# A minibinder against a Bacteroidaceae Fic family protein

The binder covered a surface formed by a helical stretch of the target, the loop after it, and a proline-containing loop flanked by strands. The target was a Fic family protein from Bacteroidaceae, possibly just one domain of it, and the binder was a helical protein of 87 residues.

Target sequence: MKDSYTPSHTPSDDDFTSSHDEIQNKSDIMTPQDKVFEFCKSPKSIVEIAEMLGVNDRRWVRKKYIAPFIGIKLQMTIPDEPNSQNQKYVSIEK

Starting binder: SALERLLRRAYRFMRSLSPGAERAFARRFERFLRAQGLFRLLETVRRADEDDLEWTILSQIGQNPRLRAFMGEILRRVEERQARAFQ

Predicted starting complex, target first:
Amino acid sequence: MKDSYTPSHTPSDDDFTSSHDEIQNKSDIMTPQDKVFEFCKSPKSIVEIAEMLGVNDRRWVRKKYIAPFIGIKLQMTIPDEPNSQNQKYVSIEK
Amino acid sequence: SALERLLRRAYRFMRSLSPGAERAFARRFERFLRAQGLFRLLETVRRADEDDLEWTILSQIGQNPRLRAFMGEILRRVEERQARAFQ
Repeated sequence: MKDSYTPSHTPSDDDFTSSHDEIQNKSDIMTPQDKVFEFCKSPKSIVEIAEMLGVNDRRWVRKKYIAPFIGIKLQMTIPDEPNSQNQKYVSIEK
Repeated sequence: SALERLLRRAYRFMRSLSPGAERAFARRFERFLRAQGLFRLLETVRRADEDDLEWTILSQIGQNPRLRAFMGEILRRVEERQARAFQ
């Protein structure tokens, strides 16, 4: 006899109403990477991304939220000059 | 995805390097860039401050197939060496 555990092993305690989704305000449950992805759907500079995240250290933002995702979720507008002052990051939508 | 796994492996590898080893890797990366004729990027890497070197290298690996292949080969060799150490 094979008794698979029920798939409802996760209690759904988060009963936040989804009726407030009309303004795209789901950022409360989004990871920082998800926030960056949504924010960068139009091109954004490192300054803008850092301000959106509320983080003062731009180099730390680059290392933690941008570098691991270049080529996966984000692309540079100036790929050969990663340190360009005009550099922006835009989400890869597929 | 395979690209995501490569970038995670590359990130972990780069973070594991001592400062001396990071500089040695950067010289190897520069030689590869020169051999590929990627001279603009070569100058960018050569001018990078030590604080920006990791970012400069990692950001290019994600967007350039030849650099991904280069990094993949290095990671394969490192991992093969580690696997033999279990003998």

Nothing was measured in the lab: all structures and effects were computational predictions. Each design made one edit to the incumbent, the best binder up to that point.

## Helix 1 and the middle of helix 4

The first edit, Y11Q, replaced a helix 1 tyrosine that only grazed target K63. The modelled interaction got stronger, and this design became the incumbent. Q11 hydrogen-bonded to the backbone of target K63, which its slim, flexible amide probably reached more easily than a ring could. Binder L41, T44 and D52 also gained contacts around target D80 and N83.

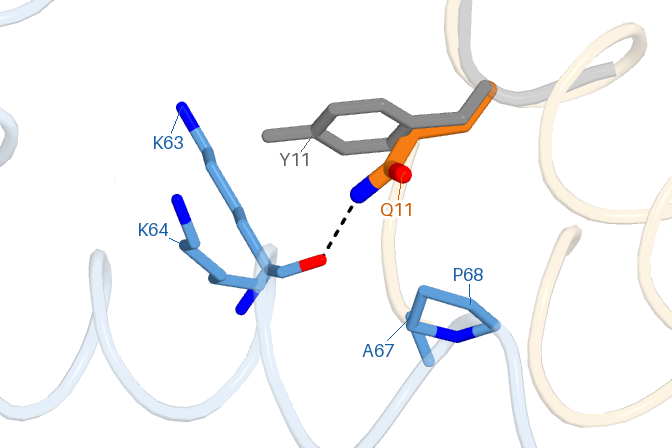
Y11Q near target K63, K64, A67 and P68, with the old side chain gray (overlaid on the new pose), the new one orange and target residues blue. Here and below, any dashes link polar atoms that lie close in one sampled model; only those that persist from model to model count as bonds in the text.

In helix 4, S59T added a methyl group to a serine resting against target M76. This was expected to reduce affinity sharply, and no reliable binding pose emerged. The site may have been too tight for the branched side chain, which also suits helices poorly.

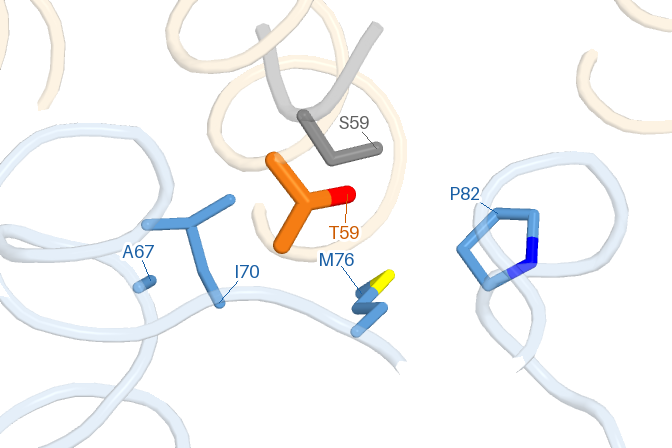
S59T with target A67, I70, M76 and P82.

E4L put leucine in place of a helix 1 glutamate lying against target F69. The modelled interaction became much weaker, and the binder could not be placed with confidence. Leucine would seem a natural partner for phenylalanine, so the old contact did not explain the loss.

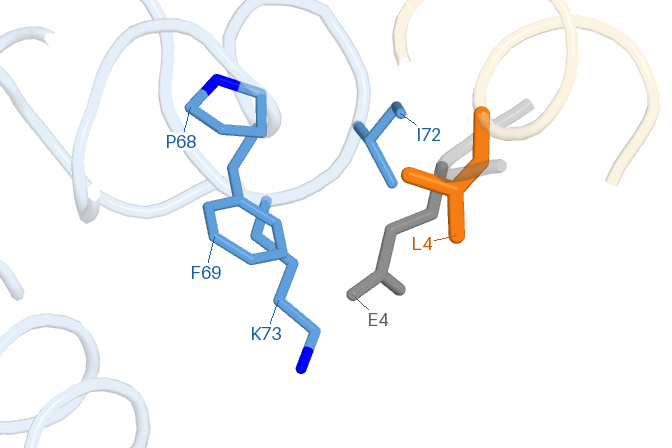
E4L beside target P68, F69, I72 and K73.

W55D removed a helix 4 tryptophan that touched target R62, I66, A67, I70, M76, P82 and Y89 and hydrogen-bonded to N83 and the P82 backbone. Predicted affinity fell steeply, leaving no dependable pose. A short, charged aspartate presumably could not fill this largely nonpolar pocket.

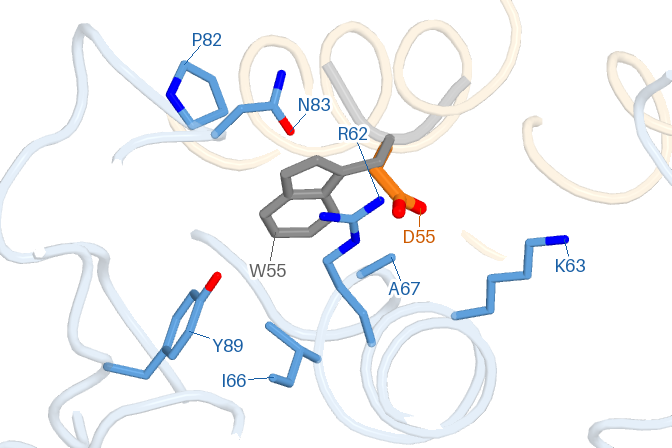
W55D overlaid on the earlier pose, among target R62, K63, I66, A67, P82, N83 and Y89.

## The target's K63–I72 stretch and nearby M76

L7N made a polar residue of the helix 1 leucine that sat against target P68 and I72. The edit was expected to enhance affinity greatly and was carried forward. N7 stayed against target P68 and hydrogen-bonded to the backbone of P68 and I70, although binder W55 lost its contacts with target M76 and N83. The loop's backbone apparently offered polar partners that an amide could satisfy and leucine could not.

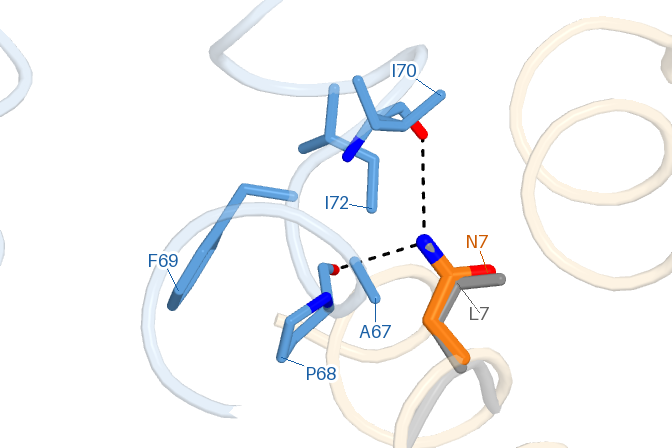
L7N against target A67, P68, F69, I70 and I72.

With S59E, the serine next to target M76 became a longer, charged residue. The result was a far weaker modelled interaction. E59 formed a salt bridge with target R62 and touched A67, I70 and M76, but the pose shifted, and binder E4, R8 and Q11 lost contacts. As with threonine, there was probably too little room.

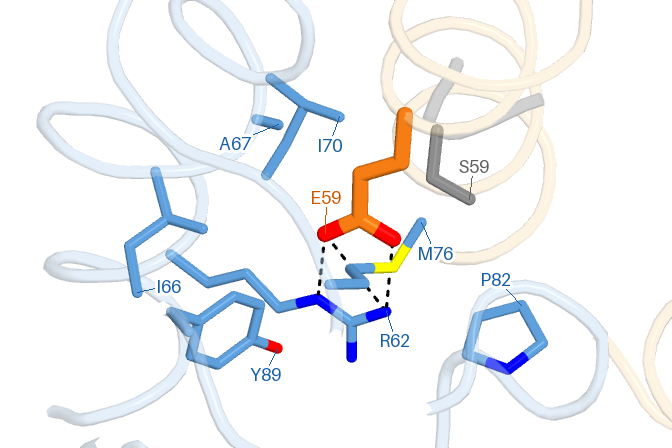
S59E among target R62, I66, A67, I70, M76, P82 and Y89.

Q11E swapped amide for carboxylate at a residue that bonded to the backbone of target K63 and leaned on P68. The modelled interaction weakened. E11 made only glancing contact with target K63, despite their opposite charges. A carboxylate cannot donate a hydrogen bond to a backbone carbonyl, which likely accounted for the difference.

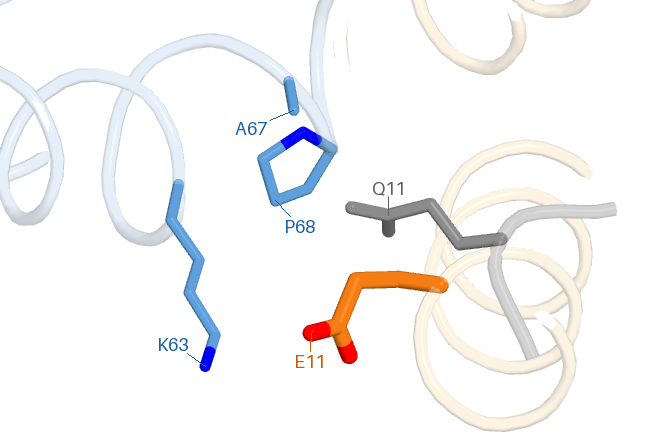
Q11E near target K63, A67 and P68.

G62W placed a large ring on helix 4, where glycine had just brushed target I70 and G71. A large reduction in affinity was expected. W62 lay against target I70, but binder Q63 lost that contact, while E4 and R8 came away from target F69 and P68. The added bulk may have disturbed how both helices sat on the loop.

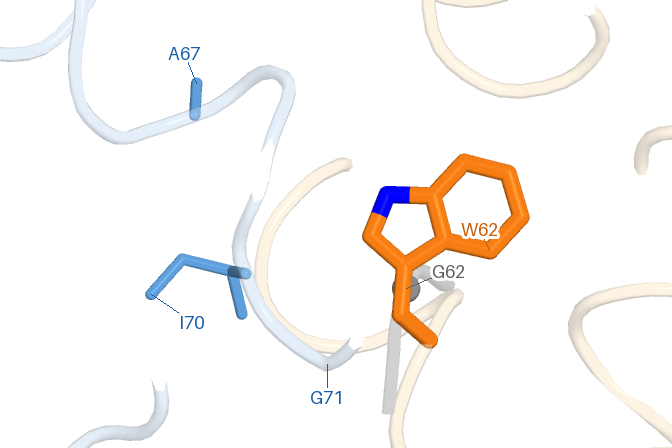
G62W with target A67, I70 and G71, the old binder overlaid on the new pose.

One residue along, Q63E charged a glutamine that touched target I70 and M76. The modelled interaction came out much weaker. E63 kept both contacts, reached target P79 and hydrogen-bonded to the M76 backbone, while binder R8 left target P68. These contacts did not readily explain the drop, though a charge among nonpolar neighbours may have been costly.

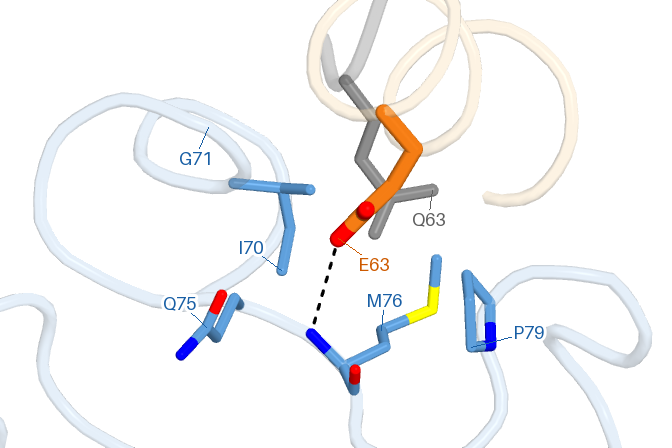
Q63E beside target I70, G71, Q75, M76 and P79.

Q11R tried a long, positive side chain in place of the glutamine that met target P68 and the K63 backbone. This was expected to reduce affinity greatly. R11 still touched target P68 but lacked the hydrogen bond, and binder E4, R8 and T44 also lost contacts. Arginine can donate hydrogen bonds, but its length and its charge near the target lysine probably made it a poor fit.

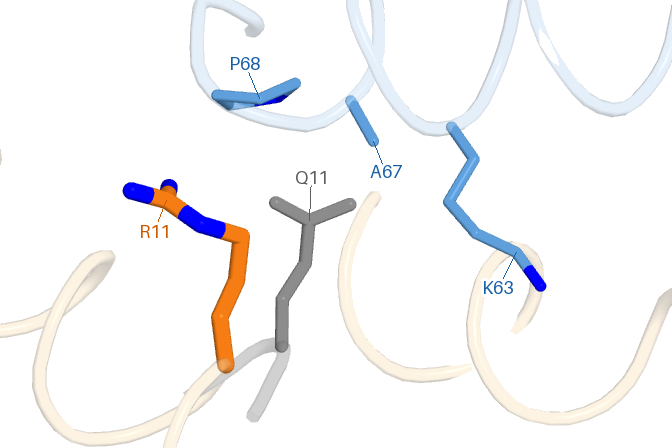
Q11R near target K63, A67 and P68.

Near the start of helix 1, L3F enlarged a leucine in contact with target I72. Expected affinity went down. F3 touched both target G71 and I72, and binder D51 gained a salt bridge to target R59, so the contacts gave no clear reason for the decline.

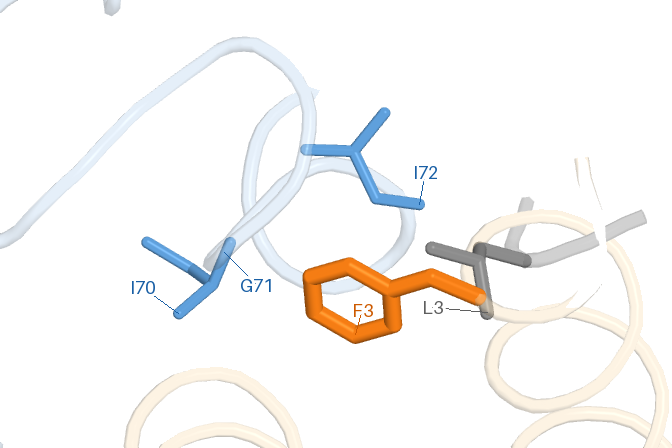
L3F against target I70, G71 and I72.

## Around the target's prolines

S59P introduced proline at the helix 4 serine adjoining target M76. The modelled interaction weakened drastically, and no convincing pose was found. Proline lacks the backbone NH that a helix relies on, and its ring may also have crowded a site that had rejected both larger side chains.

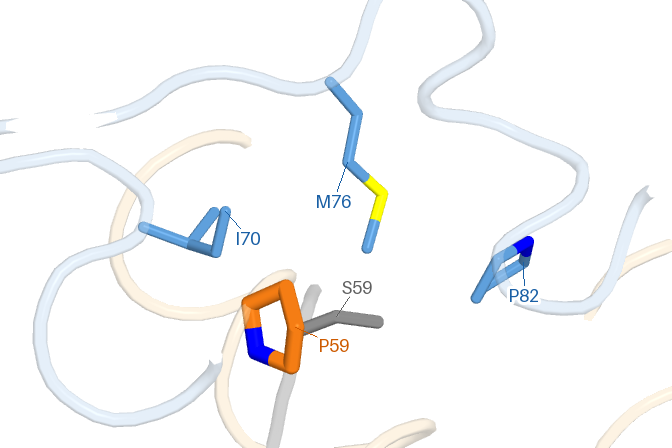
S59P with target I70, M76 and P82.

W55D was then repeated on the current incumbent, whose tryptophan contacted target R62, I66, A67, I70, P82 and Y89 and bonded to the P82 backbone. Again the edit was expected to reduce affinity severely, and the pose was uncertain. The hydrogen bonds from binder N7 apparently could not make up for an emptied pocket.

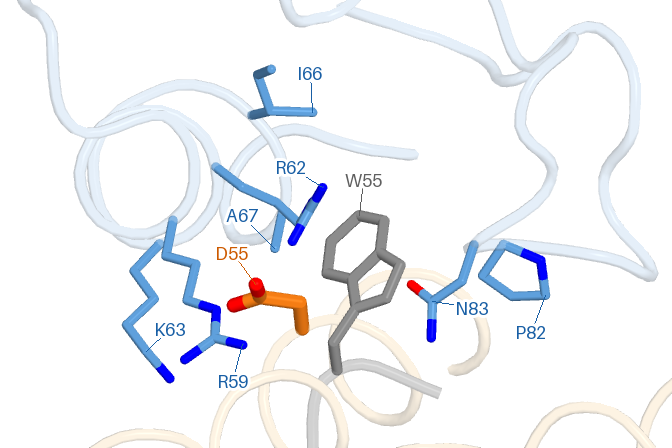
W55D among target R59, R62, K63, I66, A67, P82 and N83.

Q60L changed a helix 4 glutamine that had no consistent contact with the target. The modelled interaction strengthened, making this the new incumbent. L60 settled against target P82, while binder W55 lost contact with target I70. Leucine likely gave the proline ring a better nonpolar partner.

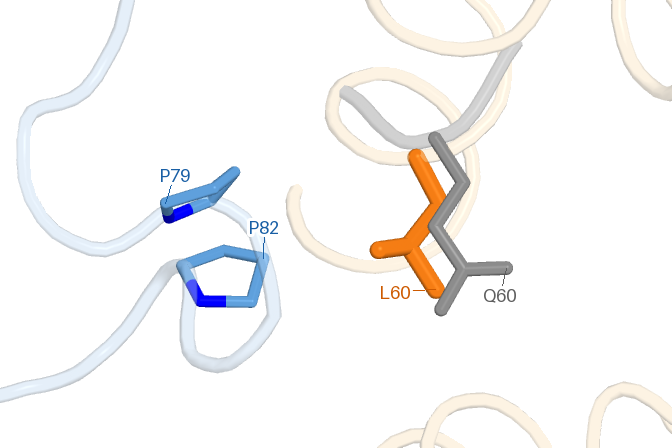
Q60L beside target P79 and P82.

On helix 3, T44S trimmed the methyl from a threonine hydrogen-bonded to the backbone of target D80. Expected affinity was essentially unchanged, and the incumbent stayed. S44 kept the bond, suggesting that the hydroxyl mattered more than the methyl, although binder R47 lost its salt bridge with target E81.

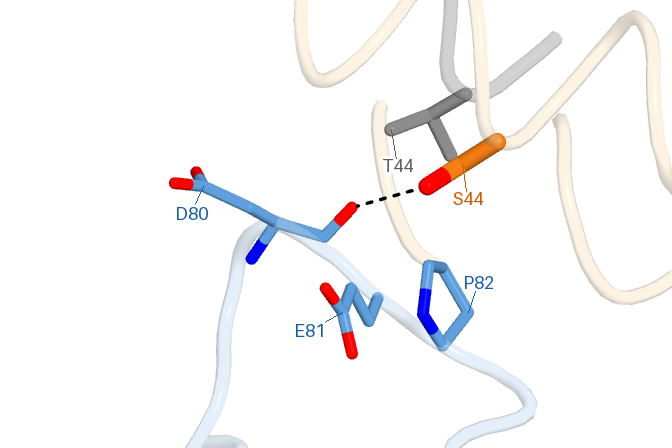
T44S next to target D80, E81 and P82.

Q63S shortened the glutamine that by then touched target I70, M76 and P79 and bonded to the P79 backbone. The modelled interaction held about level, and the edit was not kept. S63 scarcely reached target I70 and M76. Glutamine's contacts therefore seemed dispensable, pointing to charge as the likelier problem with glutamate.

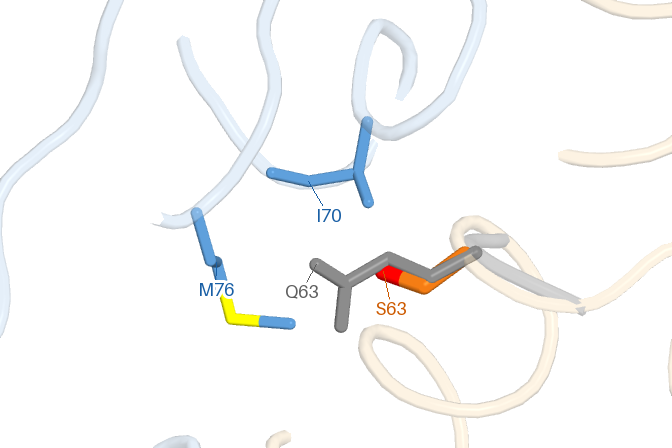
Q63S near target I70 and M76, the old binder overlaid on the new pose.

R8Y exchanged a helix 1 arginine resting on target P68 for tyrosine. It made little difference to predicted affinity, so the incumbent remained. Y8 also rested on target P68, which either side chain seemed able to cover. Binder E4 gained a salt bridge with target K73, while Q11 lost contact with target P68.

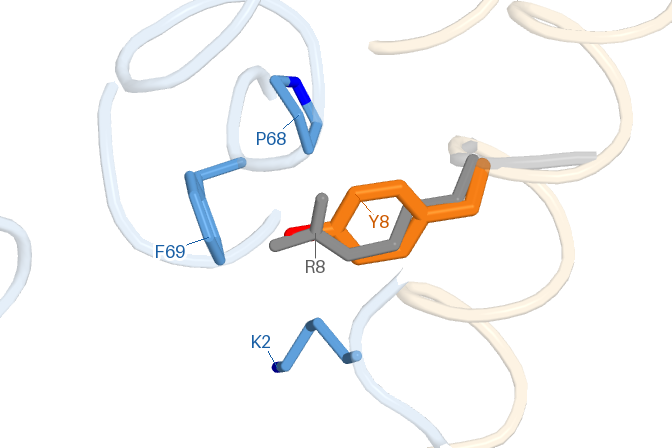
R8Y with target K2, P68 and F69.

## The interface as a whole

The best design combined Y11Q, L7N and Q60L. Its modelled interaction was far stronger than that of the starting binder, and its interface was predicted with confidence.

Final binder: SALERLNRRAQRFMRSLSPGAERAFARRFERFLRAQGLFRLLETVRRADEDDLEWTILSLIGQNPRLRAFMGEILRRVEERQARAFQ

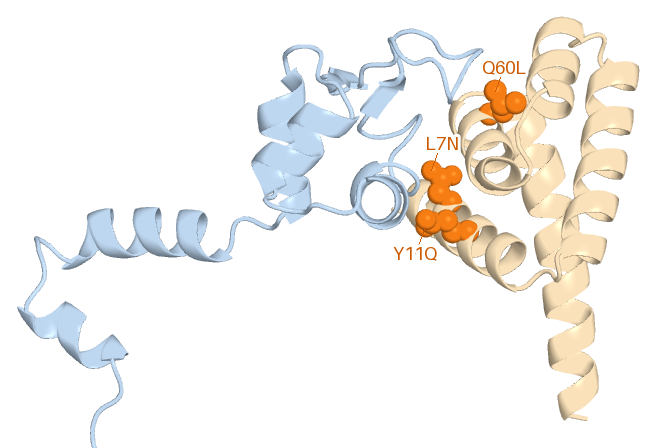
The final complex, with the target pale blue, the binder pale orange and side chains that differ from the start as orange spheres.

The predictions favored a binder with tryptophan at position 55, filling the pocket around target I66, A67, P82 and Y89, and a small serine at 59 against target M76. On helix 1 they favored neutral amides, N7 and Q11, bonding to the target backbone at P68, I70 and K63. Leucine at 60 suited target P82. Binder D52 paired with target R59 and R62 in both the starting and final models, but was never varied.

The predictions tolerated serine at binder positions 44 and 63 and tyrosine at 8. They argued against aspartate at 55, either charge at 11, glutamate at 63, added bulk at 3, 59 or 62, proline at 59 and leucine at 4. Extra contacts alone did not ensure a stronger modelled interaction, and several edits that added them also loosened helix 1's contacts with the target loop.